# Design review: a helical minibinder against a bacterial HU protein

Target, a bacterial HU family DNA-binding protein: MPITKKEFIKQLAEKMETNEKETEKWVEAYTQTLIDIFKTGEGVTITGLGGFHVSYGYGKTMKFKFNPSQKIKKMMGWSSTFKGDV

Starting binder, 71 residues: MSEEEEARGEEGRERALRRLLELFMRLMRGAKSPEQELKIIAAFMLAYQVMEAEPSLAEASIGYLEEVFRS

In silico complex, binder last:
């Protein structure tokens, strides 16, 4: 049976040692915070994973780019110069 | 802890992370709007951080990312 959002929240709440309502609020706040940051045109970098940023193409089309860390590139067998258009 | 057990554990973590990355790339190819793309990216970043902090939540984290696309 596939894992649902509710089951993810339940398991995360147990690890955080809090209730599901607080955990869901945190997850939703985390998500919205990232979305708001990207909408300003800023990037976000996560140690070990890499960076995400927004660029605007010709005609102001929003484009997302993922710049993976070297650790991720090695693990995936990607080129050291890989820059993932997503 | 033997070197073989440590290597086996690291390989398991790498396999789960590879699955998460492959899922993320697949979902992004199927996204139909910038709004959906943002939701997938945010869910992916959360799933990665949870999985790294709590390896036992790897399957739950992957499932969470998959469900974001369906909604």
């Amino acid at each position: 049976m596939p894992i649902t959002k509710k089951e993810f929240i339940k398991q995360l709440a147990e690890k955080m040692e809090t209730n599901e309502k607080e955990t869901e609020k945190w997850v939703e706040a985390y998500t919205q915070t990232l979305i708001d940051i990207f909408k300003t045109g800023e990037g976000v970098t996560i140690t070990g994973l890499g960076g995400f940023h927004v660029s605007y193409g010709y005609g102001k089309t929003m484009k997302f780019k993922f710049n993976p860390s070297q650790k991720i590139k090695k693990m995936m067998g990607w080129s050291s110069t890989f820059k993932g258009d997503v | 802890m033997s070197e073989e057990e440590e290597a086996r554990g690291e390989e398991g973590r790498e396999r789960a992370l590879r699955r998460l990355l492959e899922l993320f790339m697949r979902l992004m190819r199927g996204a139909k709007s910038p709004e959906q793309e943002l939701k997938i990216i945010a869910a992916f970043m959360l799933a990665y951080q949870v999985m790294e902090a709590e390896p036992s939540l790897a399957e739950a984290s992957i499932g969470y990312l998959e469900e974001v696309f369906r909604s």

The site was broad and largely hydrophobic. Binder helix 2 lay across its centre, against target Y30, T31, L34, I35 and F38 on a helix and I46, L49, F52 and F64 on strands. Binder helix 1 covered target I72, M75, M76 and V86, while helix 3 and the preceding loop met the target's N-terminal region around K5, F8 and K15.

All structures and binding effects described here were computed, not measured. Each variant was built on the best design so far, the incumbent, and compared with it.

## M28→Q, G63→R and E67→I

Binder M28 rested on target V86, G63 grazed target I3, and E67 lay against target T4 and K5, hydrogen-bonding to the K5 backbone. The predicted verdict was a severely impaired binder, so the starting design stayed. No reliable pose emerged, leaving no contacts to explain the loss or divide it among the mutations.

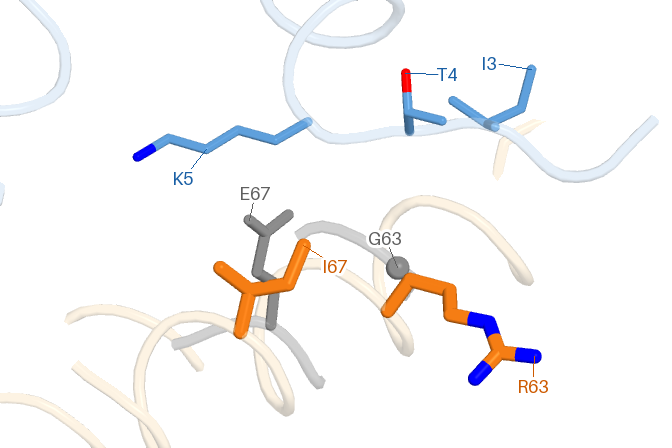
E67→I and G63→R beside target I3, T4 and K5, with old side chains gray, new ones orange and target residues blue. Here and below, any dashes link polar atoms that lie close in one sampled model; some don't hold up in repeat predictions, and the text doesn't count them.

## M25→F and M45→I

Binder M25 only brushed target V86, while M45 sat among target L34, F38, V44, I46 and F52. The pair was predicted to enhance affinity and became the incumbent. F25 reached target F66, W78 and V86, and I45 exchanged target V44 for Y30 while keeping its other partners. The new ring probably filled an underused aromatic patch, although either mutation could have supplied the gain.

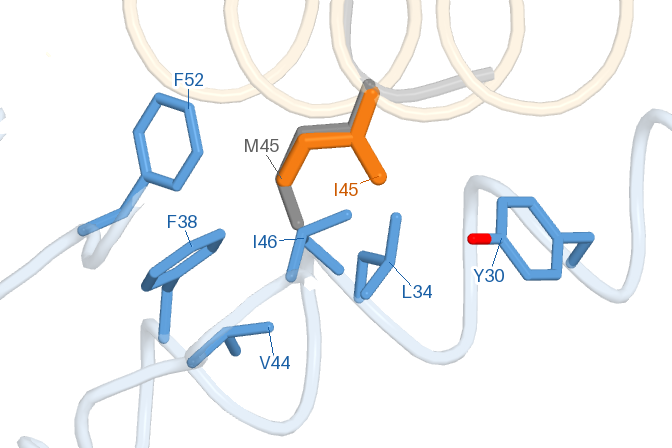
M45→I among target Y30, L34, F38, V44, I46 and F52.

## L38→E and E54→K

On binder helix 2, L38 contacted target I35, F38, K39 and F64; the binder's loop residue E54 touched target K15. The modelled hold on the target loosened, and the variant was dropped. E38 formed a salt bridge with target K39 but lost F38, and K54 remained against target K15. The salt bridge may not have repaid the cost of placing a charge among hydrophobic groups, and the neighbouring lysines may have repelled each other.

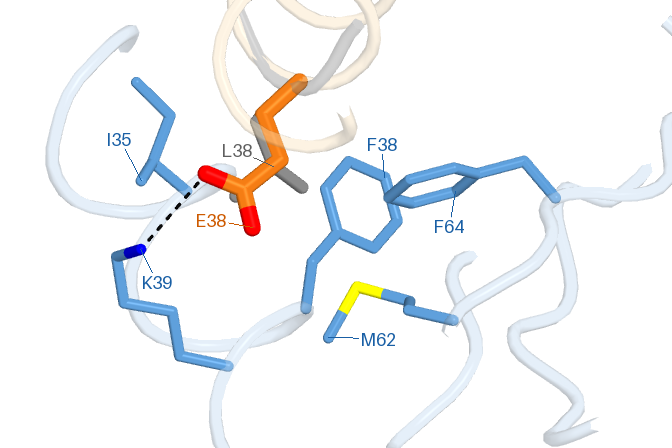
L38→E with target I35, F38, K39, M62 and F64.

## E22→R

E22, on binder helix 1, made only marginal contact with target M76. The mutation seemed binding-neutral in the prediction and was not kept. Arginine was just as peripheral, which probably explains why reversing the charge mattered so little.

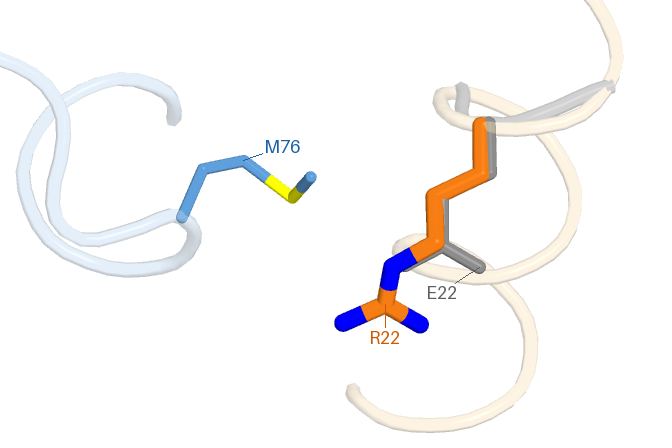
E22→R beside target M76.

## L21→A, Y48→I and E52→Y

Binder L21 nestled against target F66, I72 and M76, Y48 covered target I46 and L49, and E52 formed a salt bridge with target K71. The computed verdict was a loss, and the incumbent stood. A21 merely grazed target F82, while I48 and Y52 each touched only target L49. Binder R18 also lost its hydrogen bond to the target M75 backbone. Thinner packing and the missing polar links could each have contributed.

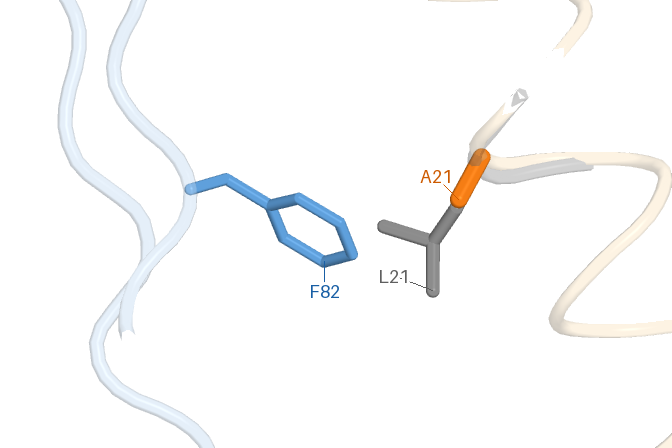
L21→A near target F82, with the old binder laid onto the new pose.

## G63→M

G63, on binder helix 3, scarcely reached target I3. Against the incumbent, the computed outcome was flat, so glycine stayed. Methionine reached target T4, but binder E67 lost its hydrogen bond to target K5 and binder R18 lost its packing against target M75. These small changes may have cancelled.

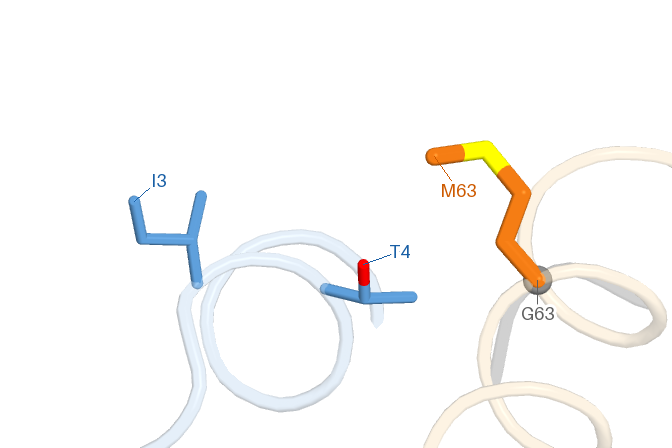
G63→M beside target I3 and T4.

## E67→A

Near the end of binder helix 3, E67 still lay against target T4 and K5 and hydrogen-bonded to the K5 backbone. The prediction was an improved binder, and A67 was carried forward. Alanine only skimmed target I3 and K5, so the contacts did not explain the gain. Its strong preference for helices, or a lower cost of shedding water, may have helped.

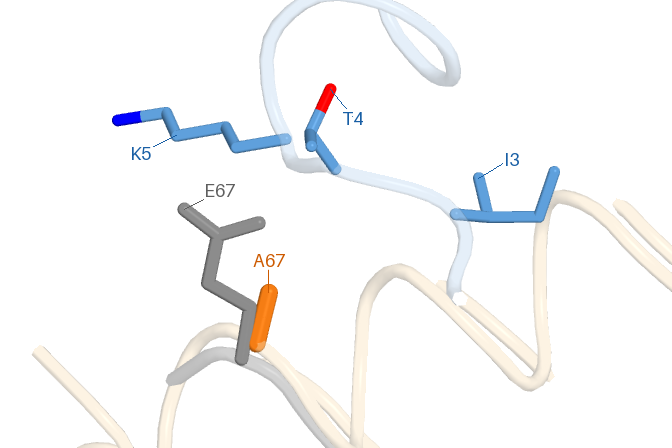
E67→A beside target I3, T4 and K5.

## A42→F

A42, in the middle of binder helix 2, faced target T31, L34 and I35. The mutation was predicted to reduce affinity sharply and was rejected. The ring touched target L34, I35 and F38, while binder I45 lost target Y30 and F38, and binder L38 lost target K39. A bulky group where the helices approached closely probably displaced its neighbours from their partners.

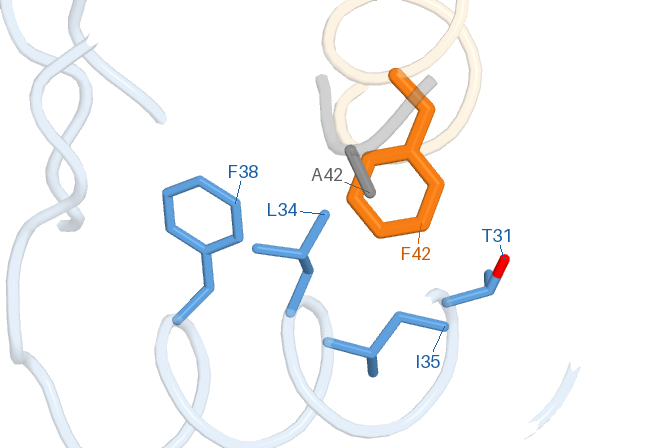
A42→F against target T31, L34, I35 and F38.

## L21→M, I45→V and S56→Y

Binder L21 met target F66, I72 and M76; I45 met target Y30, L34, F38, I46 and F52; and S56 hydrogen-bonded to target K15. The predicted hold was far looser, and none of the mutations was kept. M21 added target W78, but V45 no longer reached target F38 and Y56 found no lasting partner. An underfilled central pocket and the lost hydrogen bond were both plausible causes.

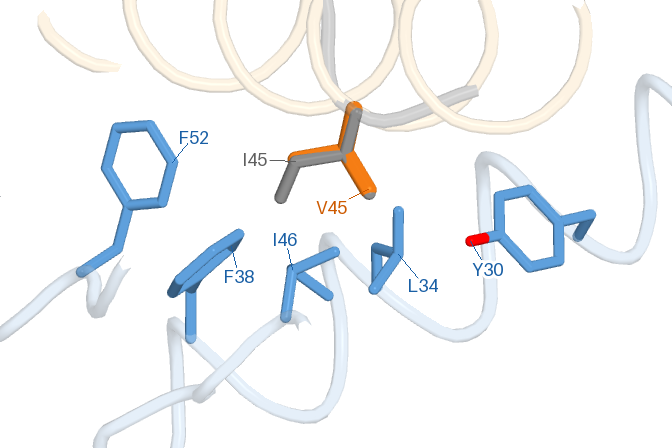
I45→V among target Y30, L34, F38, I46 and F52.

## L46→S

L46, on binder helix 2, lay across target V27, Y30 and T31. The mutation appeared to hurt modelled binding, so leucine stayed. Serine retained only target Y30, and the salt bridge from binder E52 to target K71 disappeared. A short polar side chain probably left this mostly nonpolar helix face poorly covered.

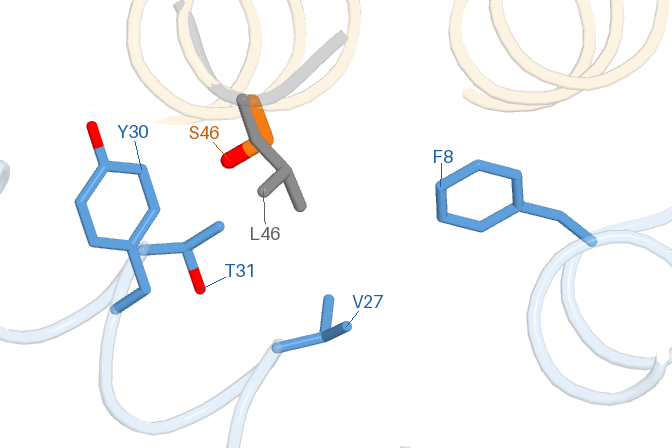
L46→S with target F8, V27, Y30 and T31.

## A16→N, E22→R and F69→A

Binder A16 on helix 1 and F69 on helix 3 had no persistent target contact, and E22 just brushed target M76. The computed verdict was a gain, and all three mutations entered the incumbent. The new residues stayed equally peripheral, although binder L46 picked up target F8. Contacts at the mutated positions offered no explanation. Since E22→R had been neutral alone, an indirect effect of the other mutations, or of the combination, seemed likelier.

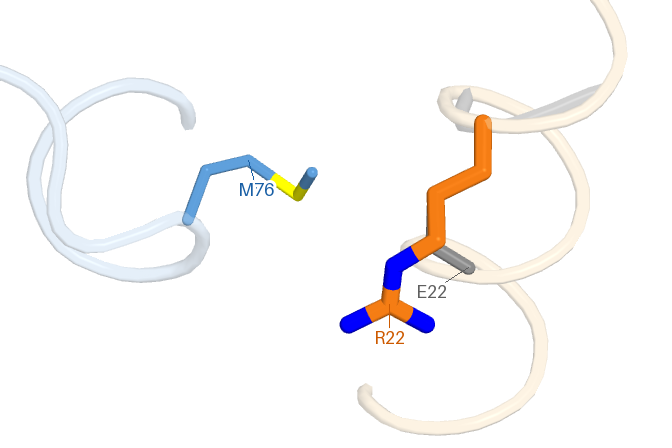
E22→R next to target M76.

## Y48→I and A60→M

Binder Y48 covered target I46 and L49, and A60 on helix 3 touched target F8. Computed against the incumbent, the outcome was negative for binding, and the pair was set aside. M60 spread over target I3, E7, F8 and Q11, whereas I48 lost target I46. Both variants containing Y48→I lost that contact and fared worse, which suggested a role for the broad tyrosine ring, though neither isolated it.

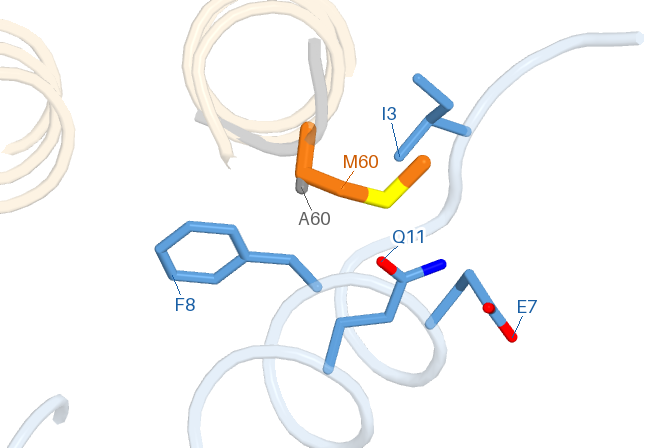
A60→M with target I3, E7, F8 and Q11.

## A42→L, I45→T and A60→R

Binder A42 faced target T31, L34 and I35, I45 filled the central pocket around target F38, and A60 touched target F8. The prediction was a greatly impaired binder, leaving the incumbent unchanged. L42 lost target I35, T45 kept only target I46 and F52, and R60 made no stable contact. Crowding at binder position 42 and polarity at 45 and 60 may all have weakened the hydrophobic fit.

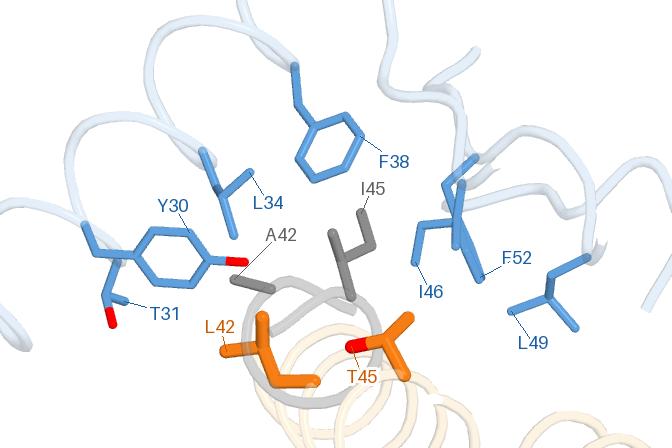
I45→T and A42→L among target Y30, T31, L34, F38, I46 and F52.

## F25→M, Q49→E and E54→P

Binder F25 lay against target F66, W78 and V86, Q49 grazed target Y30 and I46, and E54 touched target K15. Predicted affinity fell steeply, and the variant was discarded. M25 retained only target V86. E49 hydrogen-bonded to target Y30 and contacted I46, but P54 hardly reached target K15, and binder S56 lost its hydrogen bond to that lysine. The emptied aromatic patch and a loop constrained by proline were possible causes.

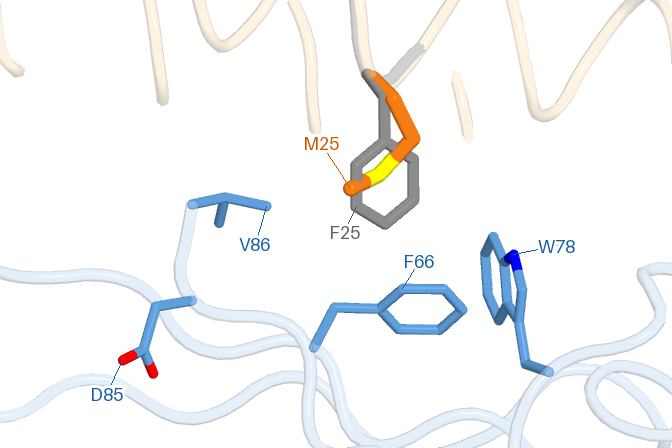
F25→M with target F66, W78, D85 and V86.

## E37→Q, G63→A and Y64→F

Binder E37 touched target F64, G63 skimmed target I3, and Y64 rested on target K5, F8 and V27. The computed hold was looser, so the incumbent remained. Binder Q37 and F64 kept the same partners, A63 had no consistent contact, and binder L21 lost target F66. These modest differences did not clearly account for the result.

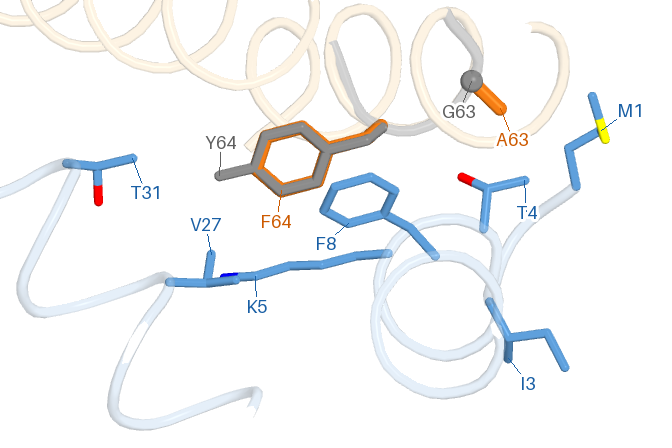
Y64→F and G63→A near target I3, T4, K5, F8 and V27.

## A60→I

Binder A60 contacted only target F8. The mutation looked neutral for predicted binding and was not adopted. Isoleucine added target I3, E7 and Q11, but binder A42, L46 and L57 lost target I35, T31 and Q11, respectively. The larger side chain seemed to redistribute packing without improving it.

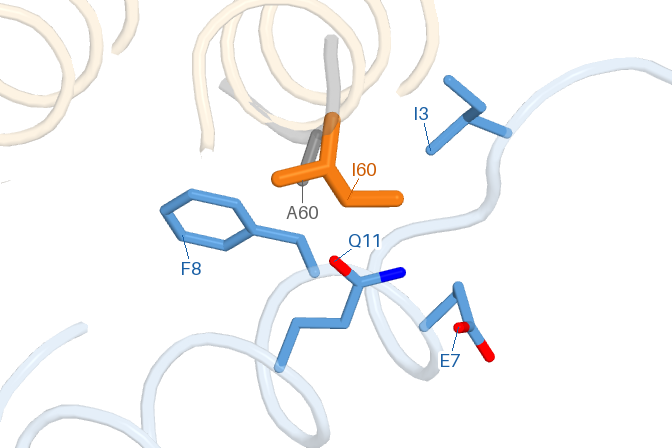
A60→I with target I3, E7, F8 and Q11.

## I41→E and F44→L

On binder helix 2, I41 sat among target F38, F52 and F64, and F44 met target L49 and F52. The predicted verdict was a loss, and neither mutation was kept. E41 held only target F64, while L44 preserved the old partners. A carboxylate is poorly suited to a cluster of phenylalanines, making I41→E the likelier cause, though it was not tested alone.

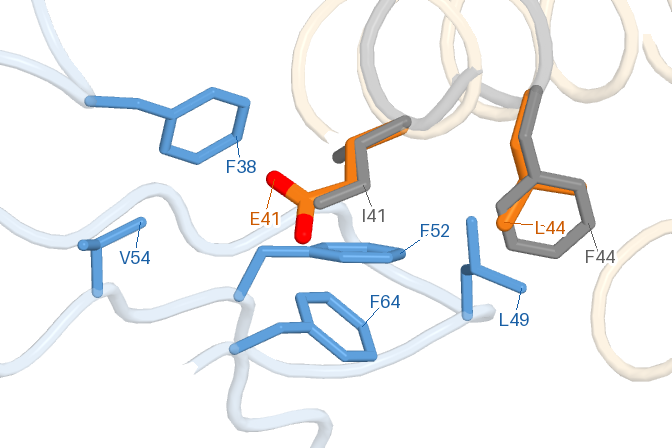
I41→E and F44→L among target F38, L49, F52, V54 and F64.

## I41→L

Binder I41 again began against target F38, F52 and F64. The computed comparison with the incumbent was flat, and isoleucine stayed. Leucine touched the same rings, suggesting that this pocket cared more about hydrophobic volume than about where the side chain branched.

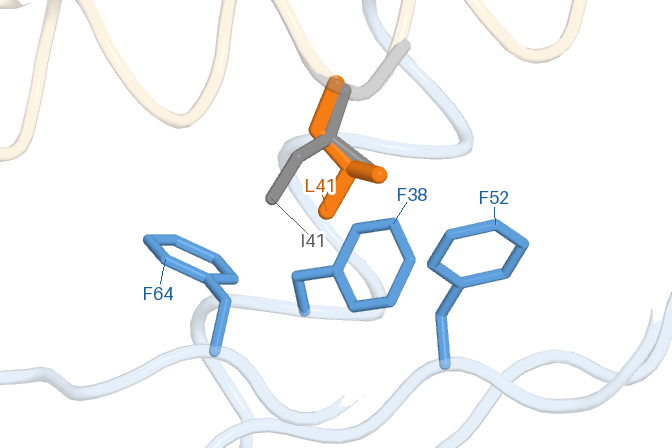
I41→L among target F38, F52 and F64.

## The final design and what the target wants

The best design carried A16→N, E22→R, F69→A, M25→F, M45→I and E67→A. It was predicted to bind far better than the start, with a confidently modelled interface.

Final binder: MSEEEEARGEEGRERNLRRLLRLFFRLMRGAKSPEQELKIIAAFILAYQVMEAEPSLAEASIGYLEAVARS

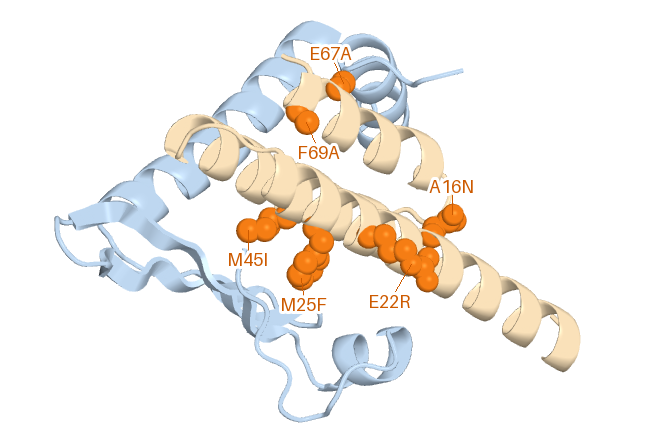
The whole final complex, with the target pale blue, the binder pale orange and side chains that differ from the start as orange spheres.

The predictions favored a closely fitted hydrophobic face on binder helix 2. The clearest evidence came from single mutations: alanine over phenylalanine at 42, against target T31, L34 and I35; leucine over serine at 46, against target V27 and Y30; and either isoleucine or leucine at 41, among target F38, F52 and F64. Combined mutations gave less direct support to binder L38, to I45 reaching target F38, and to Y48 spanning target I46 and L49.

On the flanks, the favored designs placed binder L21 and an aromatic F25 against the target patch of F66, I72, M76 and W78, kept the loop's hydrogen bond from S56 to target K15, and retained Y64 over target F8. These preferences also rested on combined mutations. Alanine was preferred to glutamate at binder position 67, while extra bulk alone at 60 or 63 brought no predicted benefit.

The predictions argued against bulk at binder position 42, charge at 38 or 41, and smaller or polar side chains at 21, 45 and 46. A new salt bridge or hydrogen bond did not rescue the variants that gave up hydrophobic packing.